Interviewer: The target is the trimeric autotransporter adhesin YadA-like C-terminal membrane anchor domain-containing protein of Pseudomonas aeruginosa.

Target sequence: MNLSQMQAADLQTLNSANHYTDSREVAIRQDMYAGDVNTLNSANHYTDQRIDALDNSFNDALAGAYRYIRKENAQMRQEYRAIGALAMATAAIGIGPRDLGRSQFGFGMGTVQSASAMAIGLNHYVSDSTVVTFRGAIGTSKAVSGASFGVVKGW

Starting minibinder: SKHEEMMLKMFIDLVAMIVKEMQKALKAAKKIKDKKEKKKFVRAIISLLKELMKPHKRFTKGVDSPKAVRVMKEMEKLLKELKKLEKELN

Computed backbone of the complex, before any changes:
């Protein structure tokens, strides 16, 4: 083997090493890209799972709030009807004339839609022109009640 | 019957509420400065309390209700207090 043949073999070895290095660089870049894609997909999946969990929690809170509002509205409507029934039962008890009796006892019942109430009343003529009154009313559910006293003076 | 028991319980509750209202009216009556006017108001409450005691006794006769007994005792106590005040205003 002469000096020129040795230089050609060295050059061929260098070219083979350079080609191997270039091929390894391409493979490493492909592996890095695949790793980046997998990392992105994993991060996107995690993010989607976190968004779904948040959406579920938000929807549960909204459903809870709507149930609470509907329950409170239904309770308020029930109370309005019951209060109205108290007013009707009380209004059914009038003040009788003096000659019916100086002291009078009355009983009343009233309804407003589905609500009913019962009332009792007392009237007393302290003079021909002045009456003292007492009223008590209670709903049939017993959740709502009221009482009053009053003075009525005529001229 | 169940209807009669419900109505009786509601009646007893109504009597109790009226007695409480009469107690409030007595407190207000004690603040009346005119002795003649105070006496008229106290007498009105006495008359109405007596008229309330009649149906309470009638409707609760023979009924085993601790509340009915308690309400009757409260009315008797209130009547005593009212009569004492009426006498002081003579």
């Amino acid at each position: 083997m002469n000096l020129s043949q040795m230089q050609a073999a060295d050059l061929q070895t260098l070219n083979s090493a350079n080609h191997y290095t270039d091929s390894r660089e391409v493979a490493i870049r492909q592996d890095m890209y695949a790793g980046d894609v997998n990392t992105l997909n994993s991060a996107n999946h995690y993010t989607d799972q976190r968004i779904d969990a948040l959406d579920n929690s938000f929807n549960d809170a909204l459903a809870g709030a709507y149930r609470y509002i509907r329950k409170e509205n239904a309770q308020m409507r029930q109370e309005y009807r019951a209060i109205g029934a108290l007013a009707m039962a009380t209004a059914a008890i009038g003040i009788g004339p003096r000659d019916l009796g100086r002291s009078q006892f009355g009983f009343g019942m009233g309804t407003v839609q589905s609500a009913s109430a019962m009332a009792i009343g007392l009237n007393h003529y302290v003079s021909d022109s002045t009456v003292v009154t007492f009223r008590g009313a209670i709903g049939t559910s017993k959740a709502v009640s009221g009482a009053s006293f009053g003075v009525v003076k005529g001229w | 019957s169940k209807h009669e028991e419900m109505m009786l319980k509601m009646f007893i509750d109504l009597v109790a509420m009226i007695v409480k209202e009469m107690q409030k009216a007595l407190k207000a009556a004690k603040k009346i400065k005119d002795k003649k006017e105070k006496k008229k108001f106290v007498r009105a409450i006495i008359s109405l309390l007596k008229e309330l005691m009649k149906p309470h006794k009638r409707f609760t006769k023979g009924v085993d209700s601790p509340k009915a007994v308690r309400v009757m005792k409260e009315m008797e106590k209130l009547l005593k207090e009212l009569k004492k005040l009426e006498k002081e205003l003579n």

Every structure and outcome here is a computed prediction, and none is a measurement.

What happens with the binder swaps F11M in helix 1 and E51D in helix 2?

Designer: The design is predicted to bind worse. F11 grazes the target's F105 and M118, while methionine settles against I120. Aspartate hydrogen-bonds to the target's S103, where E51 only rests. These contacts don't explain the decline.

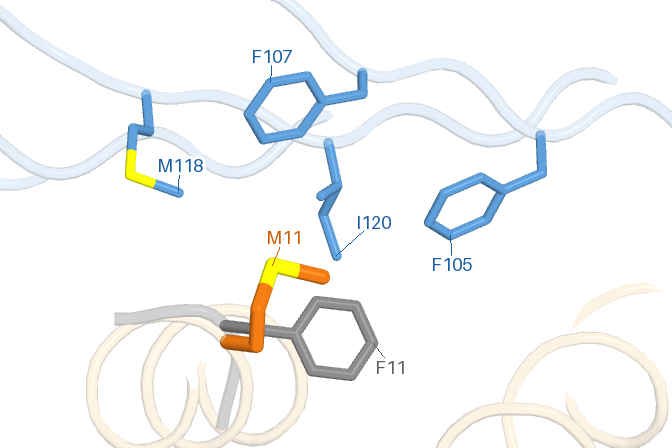
F11M beside target F105, M118 and I120, with the old side chain gray, the new one orange and target residues blue. In every panel, a dashed line is a polar contact in that particular model; the description keeps to bonds found in a majority of the models.

Interviewer: And E51R with L52I, in helix 2?

Designer: That design underperforms in silico. Arginine still meets the target's S103, while isoleucine keeps faint contact with I120 and L122 but leaves F105. Binder M10 and I18 also lose target I138 and G136, respectively, so helix 1 may sit less snugly.

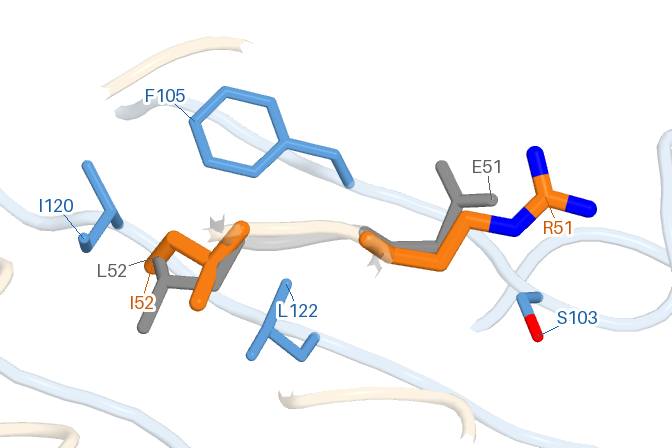
L52I and E51R with target S103, F105, I120 and L122.

Interviewer: What about M17L and M22W, in helix 1?

Designer: The predicted effect is strongly negative. M17 lies along the target's S145 and G146, and M22 against F134, but the variant has no reliable placement. Branched leucine or bulky tryptophan may fit poorly where flexible methionine adapts.

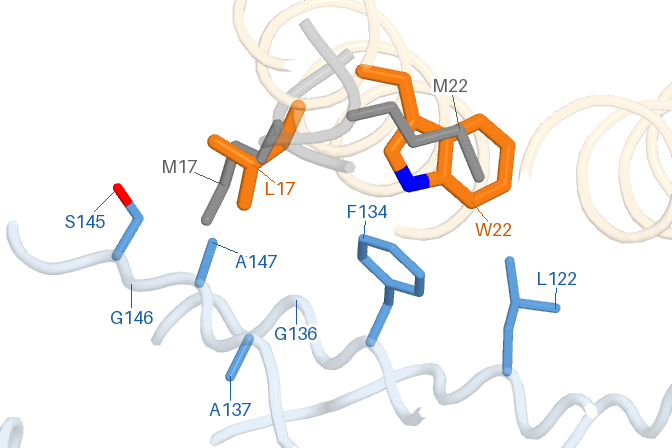
M17L and M22W near target F134, S145 and G146.

Interviewer: Suppose M22W comes with A25Y, a turn along the helix.

Designer: It is predicted to bind worse. Tryptophan keeps the target's F134 and adds L122; tyrosine, like alanine, meets F134 and F149. Elsewhere, contacts shift, and binder K9 approaches the target's like-charged K142. The larger rings may be displacing the helix.

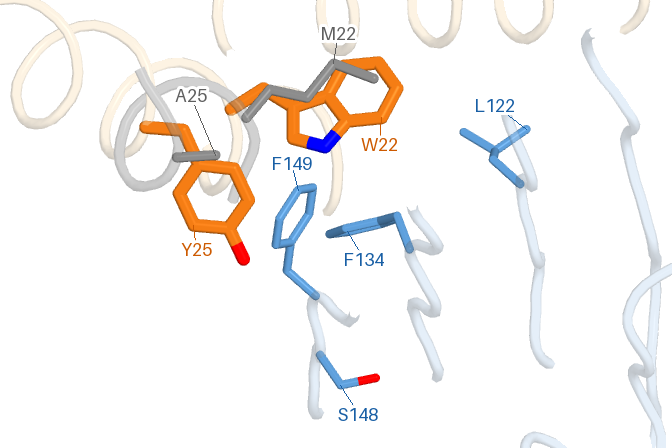
A25Y and M22W with target L122, F134 and F149.

Interviewer: How do L14K and E21A fare, both in helix 1?

Designer: They are predicted to be very damaging, leaving no dependable complex. L14 nestles among the target's M118, I120, G136, A137 and I138, and binder E21 spans target F134 and A147 through F149. Burying a charge in that greasy patch is probably costly, though alanine's shorter reach could contribute.

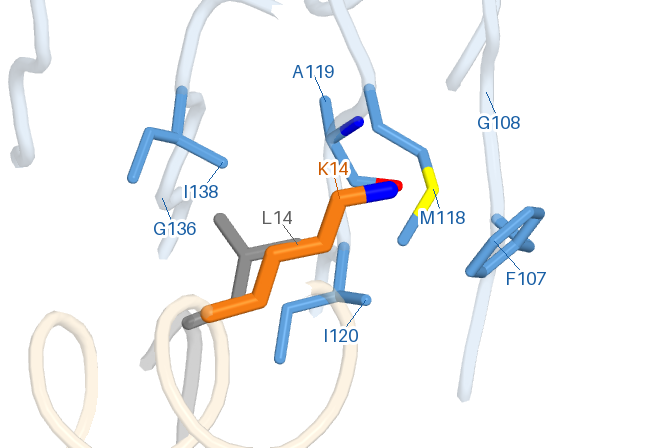
L14K, overlaid on the parent's pose, among target M118, I120, G136 and I138.

Interviewer: And A25R with L48G?

Designer: This design underperforms badly in silico, and its position on the target is uncertain. A25 touches the target's F134 and F149, while L48, in helix 2, covers target L122 through H124 and F134. Glycine removes that side chain and may loosen the helix, but arginine could share the blame.

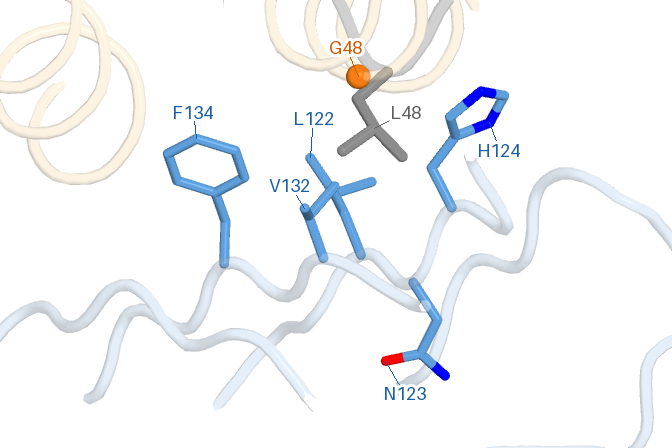
L48G facing target L122, N123, H124 and F134.

Interviewer: What do D13E and M22V do in helix 1?

Designer: Predicted binding is far worse, with no convincing bound arrangement. D13 forms a salt bridge with the target's K142, and M22 leans on its F134. Glutamate keeps the charge but alters the reach, while valine is shorter than methionine and less suited to helices. Either might matter.

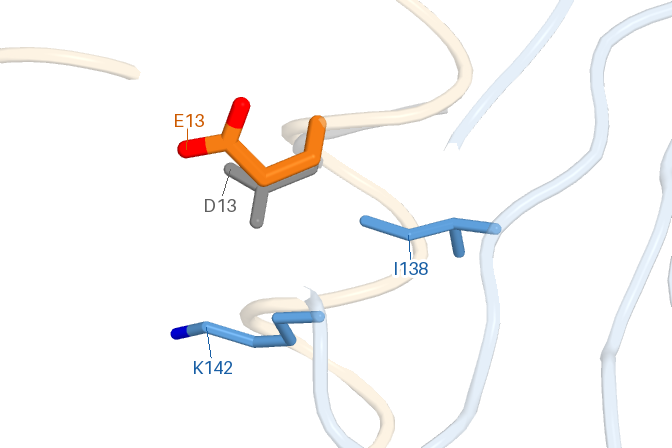
D13E beside target I138 and K142.

Interviewer: What about E21Q with A25E?

Designer: The pair outperforms the start in silico, and this design becomes the parent sequence. Glutamine retains the target's F134, A147 and S148 but releases F149. E25 meets F134 and F149 as alanine does, perhaps covering more of the rings with its longer stem. Binder F11 gains target I120, while binder F41 and A44 lose target V132.

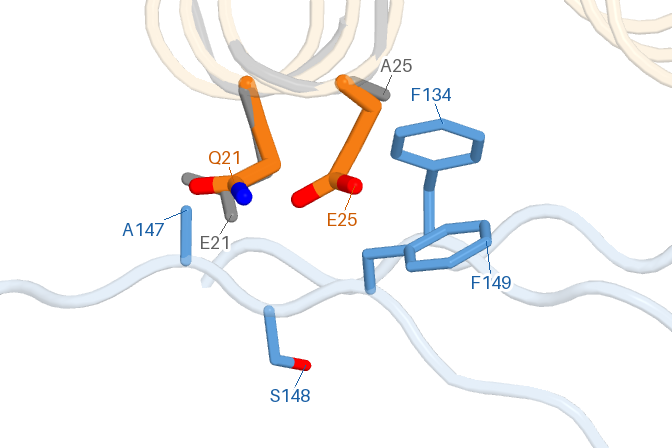
E21Q and A25E against target F134, A147, S148 and F149.

Interviewer: What if Q21E restores the glutamate, alongside R58K in helix 2?

Designer: That is predicted to be tolerated, with essentially no change, so the parent sequence stays. Either residue at 21 touches the target's F134, A147 and S148, and neither at 58 makes lasting contact. This hints that A25E matters more in the preceding gain.

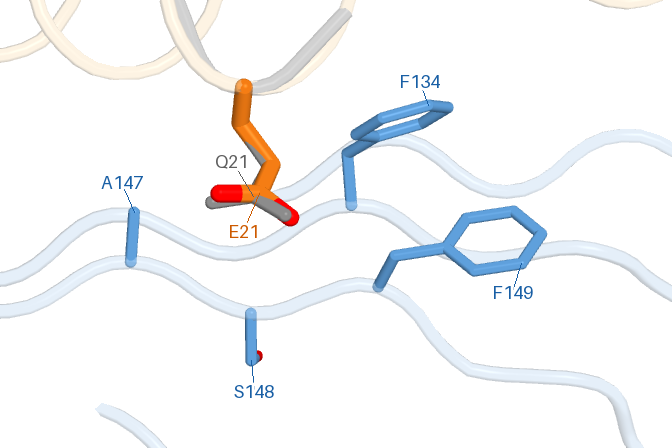
Q21E with target F134, A147, S148 and F149.

Interviewer: And M6L with I18L, in helix 1?

Designer: The predicted effect is negative. Position 6 loses a glancing touch on the target's T140. Leucine at 18 keeps target I120, F134 and R135 but trades G136 for L122. Isoleucine's shape may better suit the space over that glycine, though the swaps aren't separated.

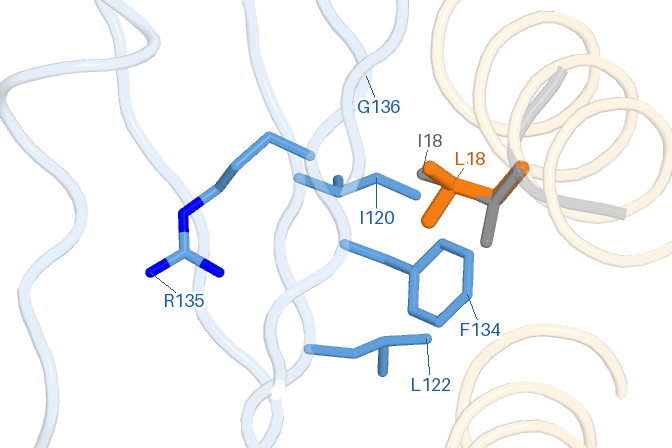
I18L among target I120, L122, F134, R135 and G136.

Interviewer: How about M22R with F41V, one in each helix?

Designer: They are predicted to be severely damaging, and no trustworthy placement emerges. M22 and F41 rest on the target's F134 and F149, respectively. Adding a charge and removing a ring plausibly spoils the hydrophobic cover for those phenylalanines.

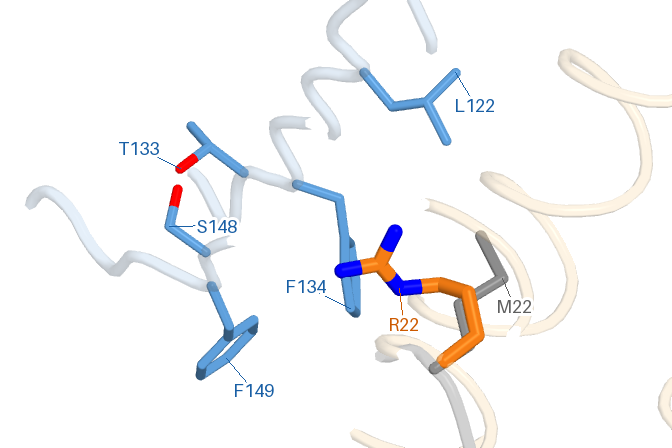
M22R, overlaid on the parent's pose, near target L122, F134 and F149.

Interviewer: What comes of F11Q with P55A, in helices 1 and 2?

Designer: The design is predicted to bind worse. Glutamine gives up the target's I120 and only brushes M118. Alanine keeps proline's contact with target F105, which binder F59 now joins, while binder E51 leaves target S103. Losing the hydrophobic ring at 11 is a plausible cause.

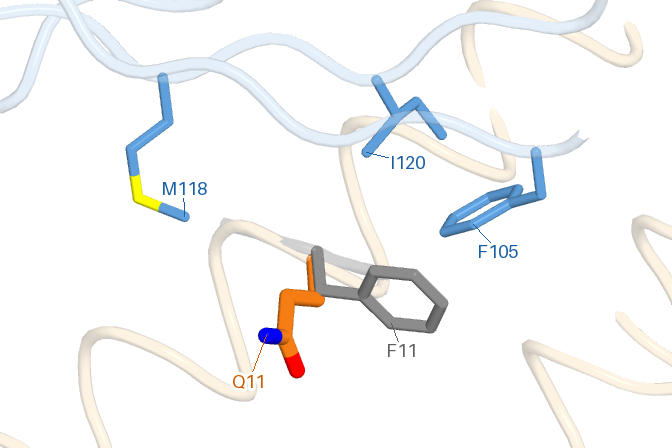
F11Q near target F105, M118 and I120.

Interviewer: What about L14Y with Q21E, in helix 1?

Designer: In silico it underperforms by a wide margin, and where it sits becomes doubtful. Binder L14 lies between two target strands, touching M118 through I120 and G136 through I138, while Q21 meets target F134, A147 and S148. Since Q21E is tolerated alongside R58K, tyrosine is the likelier cause, its ring and hydroxyl probably too much for that close hydrophobic space.

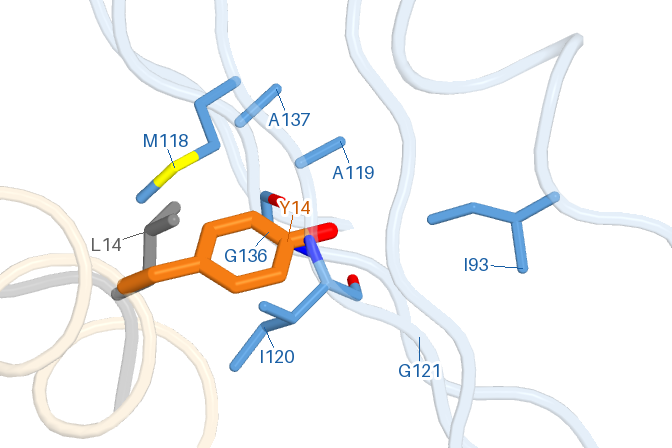
L14Y, overlaid on the parent's pose, among target M118, A119, I120, G136 and A137.

Interviewer: And K39L with P55K, both in helix 2?

Designer: These are predicted to be advantageous, and both enter the parent sequence. Position 39 has no stable target contact before or after, and K55 rests on the target's F105 as proline does. Binder L48 and E51 lose target N123 and S103, so contacts don't explain the gain. Removing proline might steady the helix, but that alone seems insufficient, since the design containing P55A underperforms.

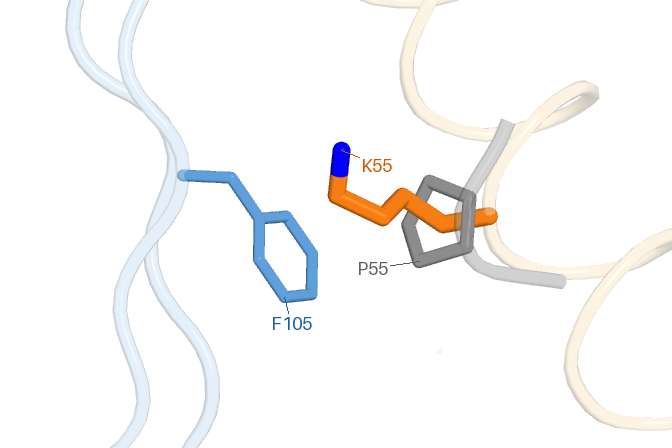
P55K beside target F105.

Interviewer: How does L14V in helix 1 fare with L48P in helix 2?

Designer: The design is predicted to bind better and takes over as the parent sequence. Valine keeps all of leucine's target partners except A119, and proline retains target L122, H124 and F134. Binder A44 moves from target H124 to V132, while binder S47 and L52 gain target H124 and L122, respectively. Proline usually strains a helix, but these compact hydrophobic side chains may let the binder settle closer to the strands. Neither swap can be credited alone.

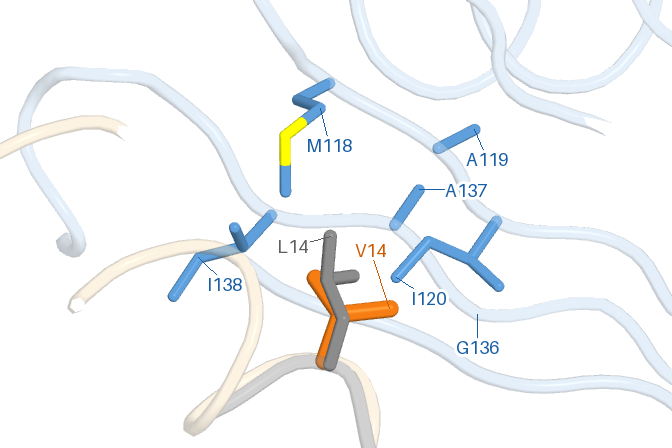
L14V among target M118, I120, G136, A137 and I138.

Interviewer: And V15K with M17H, in helix 1?

Designer: The predicted effect is sharply negative, with no credible binding arrangement. V15 only skims the target's I120, while M17 stretches over its S145 and G146. Lysine would bring a charge near the hydrophobic patch, and histidine's polar ring may follow that flat strand less well than methionine.

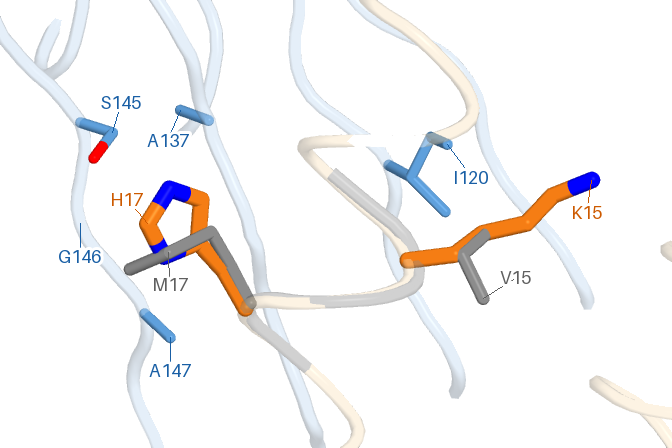
M17H and V15K, overlaid on the parent's pose, near target I120, S145 and G146.

Interviewer: What do K55G and F59M do in helix 2?

Designer: That design underperforms in silico. K55 and F59 both press against the target's F105 in the parent sequence, whereas glycine hardly reaches it and methionine holds no lasting contact. Binder M7 and F11 gain target M109 and F105, respectively, but this apparently doesn't compensate. Glycine may also make the helix floppier.

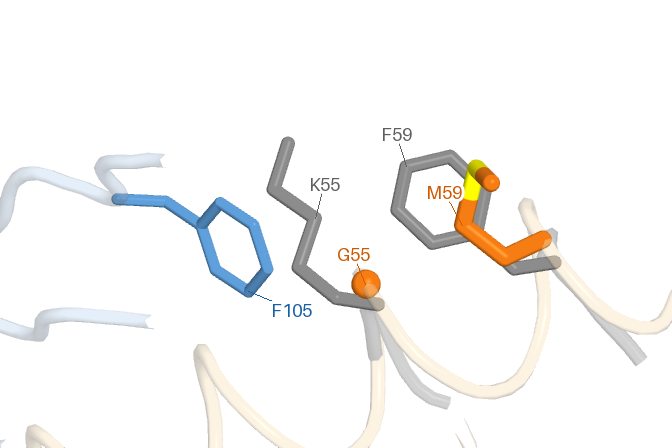
K55G and F59M beside target F105.

Interviewer: Which design comes out best overall?

Designer: The one carrying L14V, E21Q, A25E, K39L, L48P and P55K. It is predicted to bind far better than the start, with a confidently modelled interface.

Final sequence: SKHEEMMLKMFIDVVAMIVKQMQKELKAAKKIKDKKEKLKFVRAIISPLKELMKKHKRFTKGVDSPKAVRVMKEMEKLLKELKKLEKELN

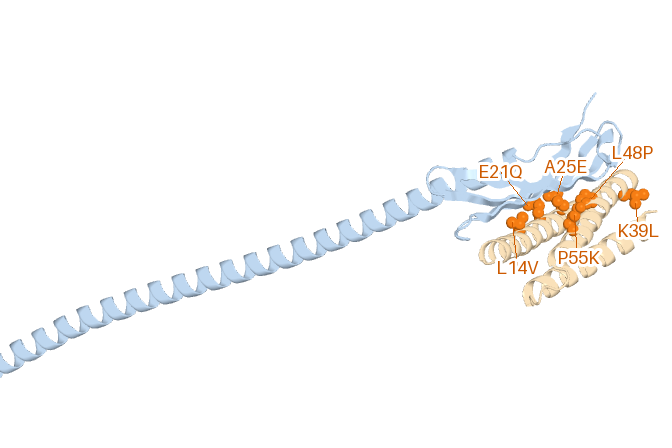
The whole final complex, with the target pale blue, the binder pale orange and side chains that differ from the start as orange spheres.

Interviewer: So what does this target want from a binder?

Designer: The predictions favor two helices laying closely fitted, mostly hydrophobic side chains across its strands. In helix 1, binder M10, F11, V14 and I18 cover the patch around target M118, I120, G136 and I138, with a compact aliphatic residue preferred at 14. Flexible methionines suit binder positions 17 and 22, and D13 supplies a negative charge for target K142. Glutamine or glutamate at 21, glutamate at 25 and the ring of binder F41 cover the area around target F134 and F149.

Further along helix 2, binder A44 meets target V132, and S47 hydrogen-bonds to target H124. Nonpolar binder residues P48 and L52 cover target L122, while the long K55 and aromatic F59 meet target F105.

The predictions disfavor designs with lysine or tyrosine at 14, positive charge at 15, 22 or 25, glycine at 48 or 55, replacements for M17, I18 or M22, or loss of the rings at 11, 41 and 59. Because every swap comes paired with another, these preferences for single positions remain inferences.